Designing a minibinder against a Mortierellaceae superoxide dismutase domain protein

A proline, flanked by a leucine and a lysine, sits in a loop at the binding site on the target, a superoxide dismutase copper/zinc binding domain-containing protein from Mortierellaceae. All structures and binding effects here come from computation, not experiment.

Target sequence: MVRNTFILSTLAALGCISMVLAQKPQTLEANVNTSGIKATFTFEPIDDSGDGAKVTINVVEGLTKKFAVLPKIGFEYHIHVKPAGPNNDCMATGGHLDPTNVGNAVCDPKTPEKCQEGDLSGKHGNLMPTEDGSIPEFSYVDKFIHFTGEASTITGRSVVIHNNGTKIACADILPQGESGSDSQRQSSITAGDSHTNGASADGRLSGNAVWMAMGTVGSGLMAGMMAL

Starting binder, 87 residues: MTPEEQKDAAIYILDQLVKIIQNNLDRFTDEDREAASDVYEAFRGPLKYNRPIDPEELERLRQAFGSIENEEQQVQLVHEILAEAAQ

Co-folded model of the target and the binder:
């Protein structure tokens, strides 16, 4: 009786301890390989708390000056709420990760605590295009992204690269090893499933639907003649 | 205009600029798109730092974009904006 009670209590305590110890976050990765854009985003926890990451970005190809809508502004990129999924559907990613409900306010990198948590380029700068479309690997620390918490975790969400509003490439944020497989599978499926060709959908329509900030201004856009 | 109305107008103008260029990339040279980047920063910079923007120019541009639905006129309006910014 005491041994069985101890075993049951021990198992329950081990279960609780295991859940606490499983809060140690692991490195996550998004492997973008769509529409001629190839890049890796790596999210390394800065400590065991699950708060903050060292973000490392390596753009192998695709972000050329010729492709950029605004080459001196470059490409924005964000964490989006939903995954692109097995079809690598950048439109399925929904809005920006914004658990603190910042909304459409302009992000000032001098006050990053007032930015959408998912607004990585707003906090840290856009991806600047180059002649060959590659960007040398670089890193920064973002203390406002999280590996835990249902509303705040970046795990299983997506990174989306924008050409000034238009979603041009994306990948899911997954544990290292899983991202590689998903990116390769996603790239194949997206290429095979491009009945709207990623370029035709992205080049003409993708930007229309993707920006919550544009959506807010969008109600003013059509009423822009009438909001005056 | 209130500061919030100025912000909304600036966001609207920037959104229209980008959409028109994106949908008509073959009609904007690399130099045009570099100038558009400078225009974009001229509107976005004041918003970030709460610097005043000329409300007459905001209202003019908001009305110009809002009254034009023809793609040719939209492209022409953007070219005119870029030409003015080069002054």
């Amino acid at each position: 009786m005491v041994r069985n009670t101890f075993i049951l209590s021990t198992l329950a305590a081990l279960g609780c301890i295991s859940m606490v110890l499983a809060q140690k976050p692991q490195t996550l990765e998004a492997n973008v390989n769509t529409s001629g854009i190839k890049a890796t985003f790596t999210f390394e926890p800065i400590d065991d708390s699950g708060d903050g990451a060292k973000v490392t970005i390596n753009v192998v190809e695709g972000l050329t000056k010729k492709f950029a809508v605004l080459p001196k502004i470059g490409f924005e990129y964000h964490i989006h709420v939903k995954p692109a999924g097995p079809n690598n559907d950048c439109m399925a990613t929904g809005g920006h990760l914004d658990p603190t409900n910042v909304g459409n306010a302009v992000c000032d990198p001098k006050t990053p605590e007032k930015c959408q948590e998912g607004d990585l380029s707003g906090k840290h700068g856009n991806l600047m295009p180059t002649e060959d479309g590659s960007i040398p690997e670089f890193s920064y620390v973002d203390k406002f992204i999280h590996f835990t918490g249902e509303a705040s975790t970046i795990t299983g969400r997506s990174v989306v690269i924008h050409n000034n509003g238009t979603k041009i490439a994306c990948a899911d944020i997954l544990p290292q090893g899983e991202s590689g497989s998903d990116s390769q599978r996603q790239s194949s499926i997206t290429a095979g499933d491009s009945h709207t060709n990623g370029a035709s959908a992205d080049g003409r329509l993708s930007g229309n639907a993707v920006w919550m900030a544009m959506g807010t201004v969008g109600s003013g856009l059509m009423a822009g003649m009438m909001a005056l | 205009m209130t500061p919030e109305e100025q912000k909304d107008a600036a966001i609207y103008i920037l959104d229209q600029l980008v959409k028109i260029i994106q949908n008509n990339l073959d009609r904007f040279t690399d130099e045009d798109r570099e100038a558009a980047s400078d225009v974009y920063e001229a509107f976005r910079g004041p918003l970030k730092y709460n610097r005043p923007i000329d409300p007459e120019e905001l209202e003019r541009l908001r009305q110009a974009f809002g009254s034009i639905e023809n793609e040719e006129q939209q492209v022409q309006l953007v070219h005119e904006i870029l030409a003015e910014a080069a002054q």

Each variant is made from, and compared with, the working design, the best one so far.

1. What happens when binder Arg44 changes to His and Glu71 to Pro, where neither touches the target steadily? Predicted binding is improved, and both changes are kept. His44, in helix 2, grazes target Val106, while the binder's new proline, in helix 4, makes no steady contact. The binder shifts, and neither change can be credited alone.

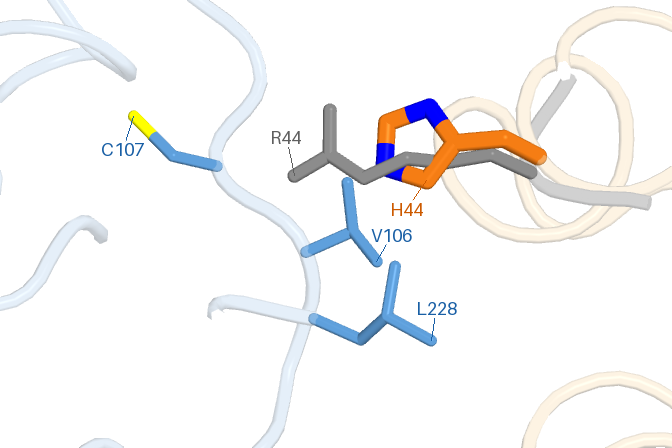
Arg44 to His with target Val106, Cys107 and Leu228, showing the old side chain in gray, the new in orange and target residues in blue. In every panel, a dashed line is a polar contact in that particular model; only those that persist from model to model count as bonds in the text.

2. Binder Leu47, in helix 2, brushes target Val106, so what follows from changing it to Gly? Computed binding goes down, and Leu47 stays. Gly47 has no steady contact, and binder Lys48 loses target Val106 and Pro109. Glycine may loosen this part of the helix.

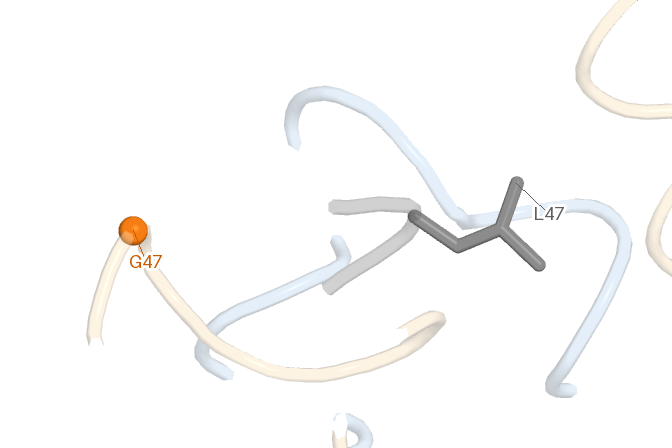
Leu47 to Gly, with the old binder laid onto the new pose and no target residue near enough to draw.

3. How does Tyr49 to Trp fare, at a helix 2 position lightly touching target Asp108? The variant is predicted to bind better and becomes the working design. Trp49 touches Asp108 just as lightly, while binder Val18 gains target Val69 and binder Lys48 loses target Pro109. The larger ring may cover more surface, but the contacts offer no clear explanation.

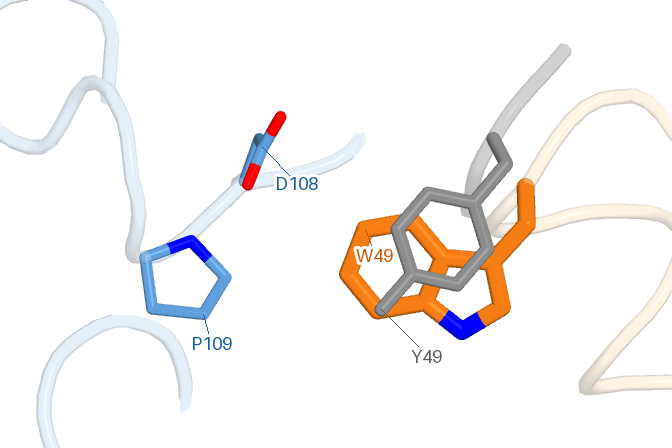
Tyr49 to Trp, with target Asp108 and Pro109.

4. Binder Ala36, in helix 2, just reaches target Leu70, so what does a change to Ser do? Predicted binding is greatly reduced, and Ala36 remains. Ser36 still grazes Leu70, but the binder shifts: its Val18 loses target Val69, and its Glu34 trades target Lys72 for Pro71. A hydroxyl probably sits poorly beside leucine, and serine favors a helix less than alanine does.

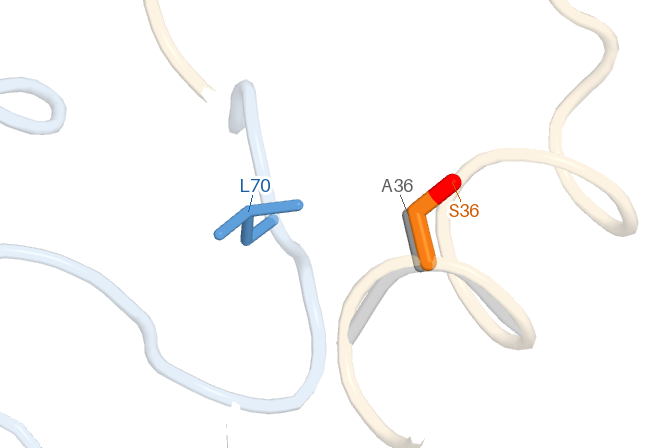
Ala36 to Ser beside target Leu70, with the old binder laid onto the new pose.

5. In helix 2, binder Arg33 hydrogen-bonds to the backbone of target Lys65 and Ala68 and packs against Lys66 and Pro71, while binder Lys48 rests on target Val106. What comes of Arg33 to Lys with Lys48 to Ala? The predicted effect is strongly negative, and both are discarded. The binder sits differently, with Lys33 bonding to the backbone of target Lys66 and Ala68, and Ala48 lacking steady contact. Losing either arginine's broad hydrogen-bonding group or the Val106 contact could be responsible.

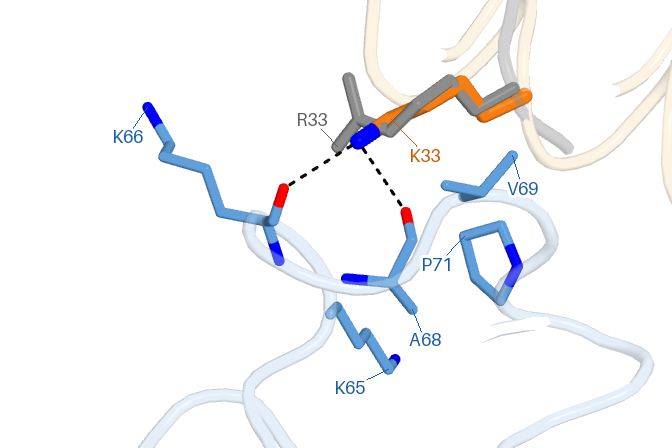
Arg33 to Lys, with target Lys65, Lys66, Ala68, Val69 and Pro71.

6. What about Val18 to Thr, where binder helix 1 packs against target Val69 and Asn164? Computed binding goes up, and Thr18 is carried forward. It packs against target Leu70 and Asn164, while binder Gln22 gains a hydrogen bond to Asn164, and binder Leu25 and Glu34 gain target Val69 and Pro71, respectively. Threonine is shaped like valine but partly polar, which plausibly suits a spot between leucine and asparagine.

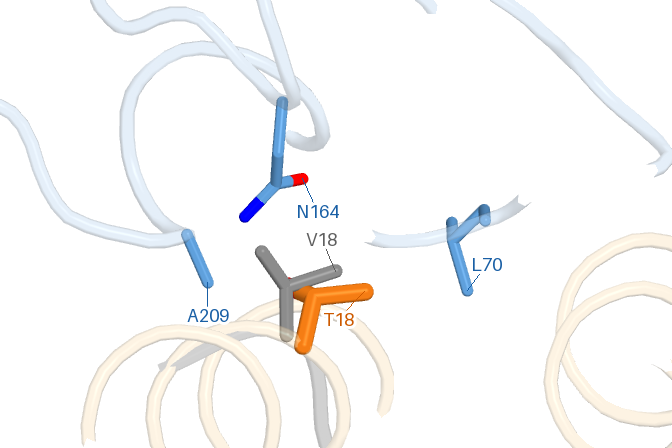
Val18 to Thr with target Leu70, Asn164 and Ala209, the old binder laid onto the new pose.

7. Binder Leu25 lies in a loop against target Val69, so how does a change to Met turn out? Predicted binding is improved, and Met25 joins the working design. It also packs against Val69, with the binder shifted. Its flexible, unbranched chain may fit the valine more comfortably.

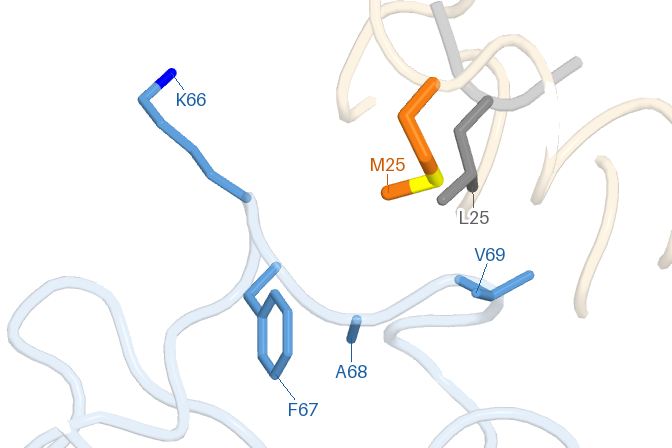
Leu25 to Met, with target Lys66, Phe67, Ala68 and Val69.

8. In helix 1, binder Lys19 skims target Asn164, and binder Gln22 packs on target Val69 and hydrogen-bonds to Asn164 and Thr166. What results from Lys19 to Ile with Gln22 to Glu? Predicted binding is essentially unchanged, and neither is adopted. Both new residues keep the old contacts, probably because position 19 is peripheral and glutamate, like glutamine, accepts hydrogen bonds.

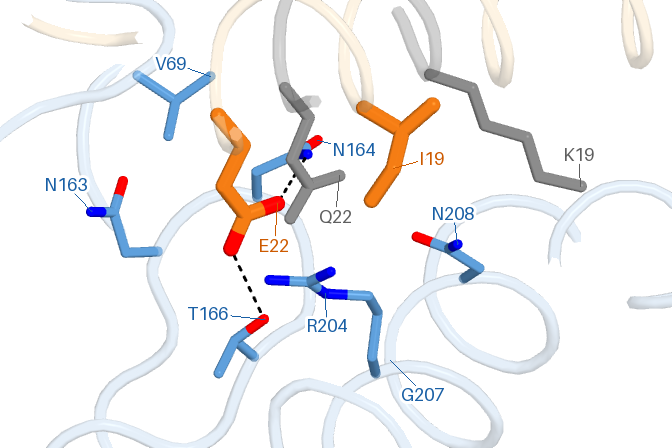
Gln22 to Glu and Lys19 to Ile, with target residues including Val69, Asn164 and Thr166.

9. What is the effect of Glu41 to Tyr, where binder helix 2 has only slight contact with target Ile73? This variant is predicted to bind worse and is dropped. Tyr41 packs on Ile73 and hydrogen-bonds to the backbone of target Lys72, but binder Ile21 loses target Val69. The bulky ring may gain its contacts by displacing the binder.

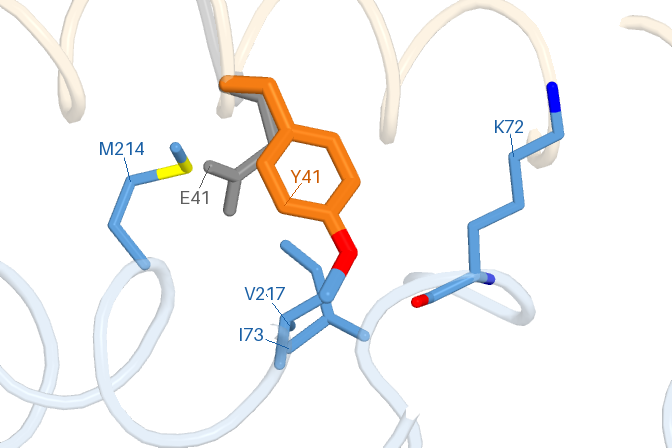
Glu41 to Tyr with target Lys72, Ile73, Met214 and Val217, the old binder laid onto the new pose.

10. Binder Asp38, in helix 2, packs against target Lys72 and forms a salt bridge with it, so where does Asp38 to Lys lead? Computed binding goes down, and Asp38 is retained. Lys38 finds no steady partner, consistent with charge attraction giving way to repulsion.

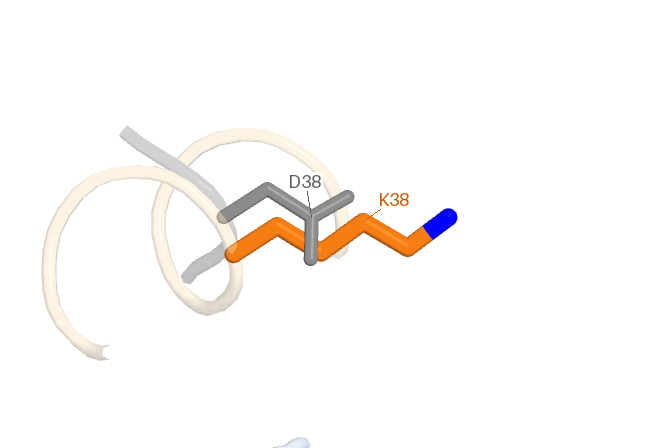
Asp38 to Lys, with the old binder laid onto the new pose and no target residue within drawing range.

11. How does the design respond to Glu34 to Lys, a helix 2 position that packs on target Pro71 and Lys72? The predicted effect is negative, so Glu34 stays. Lys34 still meets Lys72 but loses Pro71, and probably brings like charges uncomfortably close.

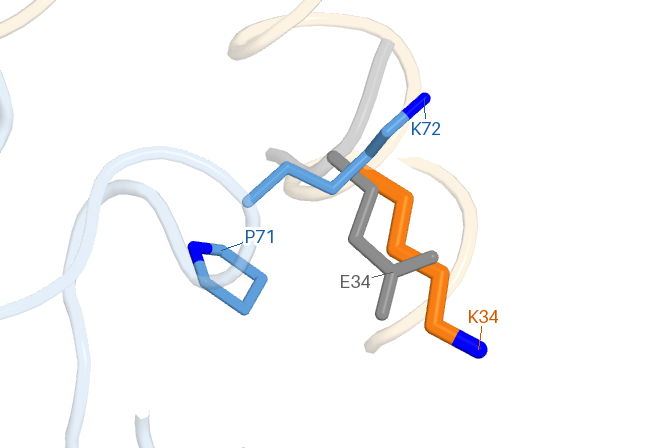
Glu34 to Lys, with target Pro71 and Lys72.

12. With binder Met25 resting on target Val69, what does Met25 to Ile bring? Predicted binding is reduced, and Met25 remains. Ile25 only grazes target Lys66, Ala68 and Val69. Branching near the backbone may prevent the packing that leucine and methionine both achieve.

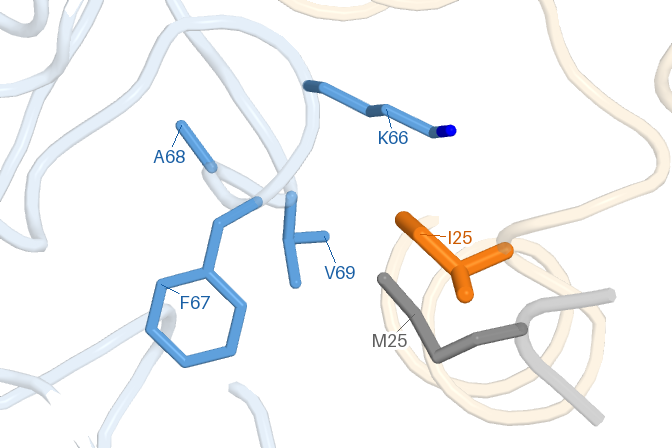
Met25 to Ile, with target Lys66, Phe67, Ala68 and Val69.

13. What happens with Arg33 to Ile, at the binder position that bonds to the backbone of target Lys65 and Ala68? Computed binding falls steeply, and the change is rejected. No reliable binding position emerges. Isoleucine's side chain cannot make hydrogen bonds, and this single change suggests that arginine anchors the interface.

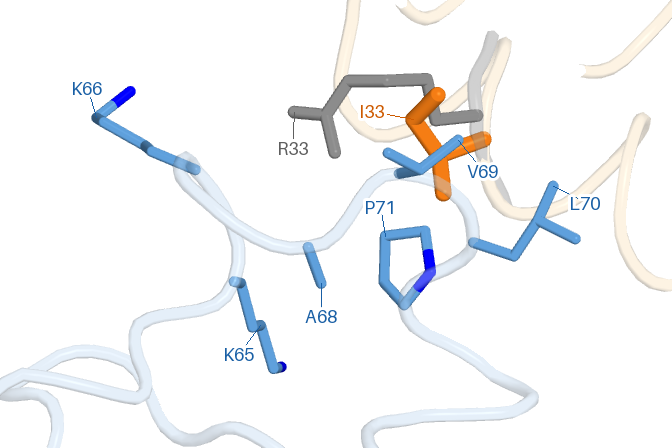
Arg33 to Ile with target Lys65, Lys66 and Ala68 through Pro71, the variant laid onto the earlier design's pose.

14. Binder Asp30, in helix 2, forms a salt bridge with target Lys66, so what comes of changing it to Ser? Predicted binding stays about level, and the working design keeps Asp30. Ser30 brushes target Lys65, Lys66 and Pro71, while binder Arg33 gains target Val69. The bridge seems dispensable, perhaps because water competes for it.

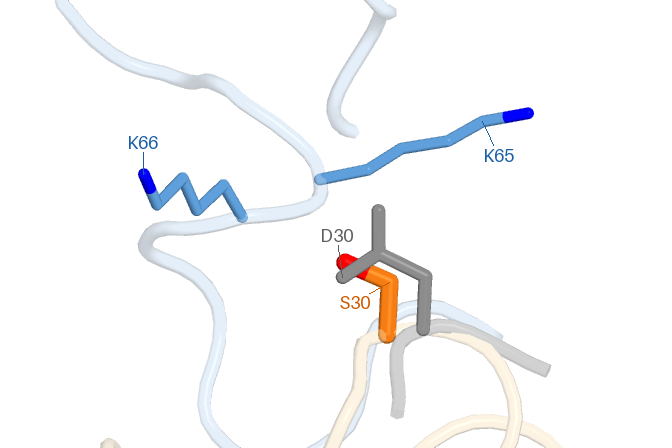
Asp30 to Ser, with target Lys65 and Lys66.

15. Binder Asp15, in helix 1, has no steady target contact, while Arg33 bonds to the target's backbone. How does Asp15 to Tyr with Arg33 to Gln fare? The variant is predicted to bind far worse and is set aside. It cannot be placed on the target with confidence. Losing arginine is the likelier cause, though Tyr15 may contribute.

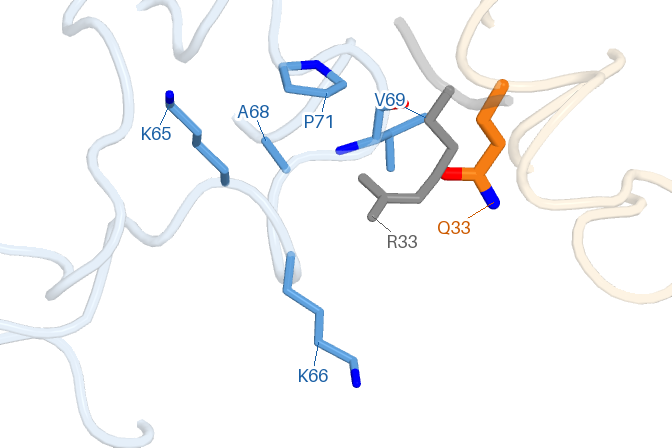
Arg33 to Gln, with target Lys65, Lys66, Ala68, Val69 and Pro71.

16. What of Asp30 to Lys with Arg33 to Gln, replacing the binder's salt bridge to target Lys66 and its backbone-binding arginine? The predicted effect is strongly negative, and neither is kept. Lys30 packs on Lys66 and forms a salt bridge with target Glu131. Gln33 bonds to the backbone of target Lys65, Lys66 and Ala68, and the binder's own backbone gains bonds to Lys66, but binder Glu34 loses target Pro71. These contacts hardly explain so large a drop. Arginine's reach and charge may be missed, though the two changes cannot be separated.

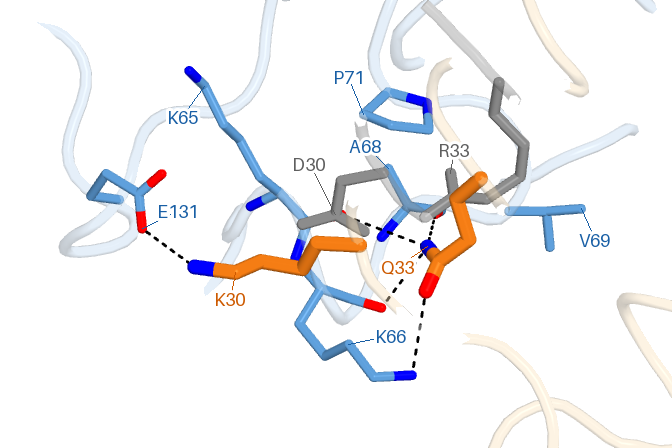
Arg33 to Gln and Asp30 to Lys, with target residues including Lys65, Lys66, Ala68 and Glu131.

The best design overall is variant 7, carrying Val18 to Thr, Leu25 to Met, Arg44 to His, Tyr49 to Trp and Glu71 to Pro. It is predicted to bind far better than the starting binder, with a confidently modelled interface.

Final sequence: MTPEEQKDAAIYILDQLTKIIQNNMDRFTDEDREAASDVYEAFHGPLKWNRPIDPEELERLRQAFGSIENPEQQVQLVHEILAEAAQ

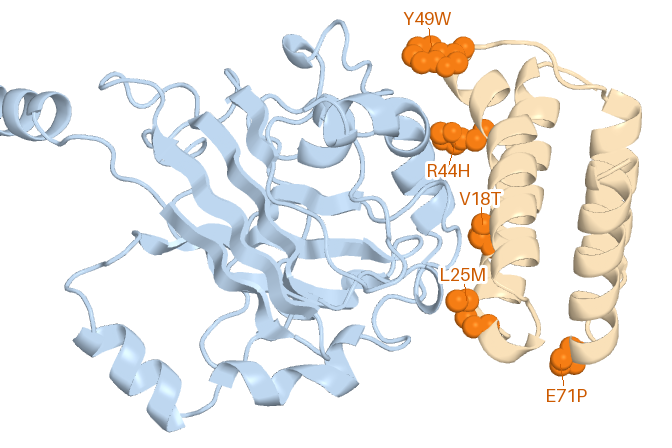
The whole final complex, with the target pale blue, the binder pale orange and side chains that differ from the start as orange spheres.

Above all, the predictions favor arginine at binder position 33, bonding to the backbone of target Lys65 and Ala68. Target Val69 suits nonpolar packing from binder Ile21 and Met25, while target Asn164 and Thr166 suit polar partners, supplied by binder Thr18 and Gln22. Around target Lys72, the preference is for acidic residues at binder positions 34 and 38, with Ser37 bonding to the target backbone. Binder Tyr40 covers target Leu70 and Ile73, while binder Lys48 and Trp49 reach target Val106 and Asp108. The predictions weigh against replacing the binder's Arg33 or giving it lysine at 34 or 38, serine at 36, isoleucine at 25, tyrosine at 41 or glycine at 47.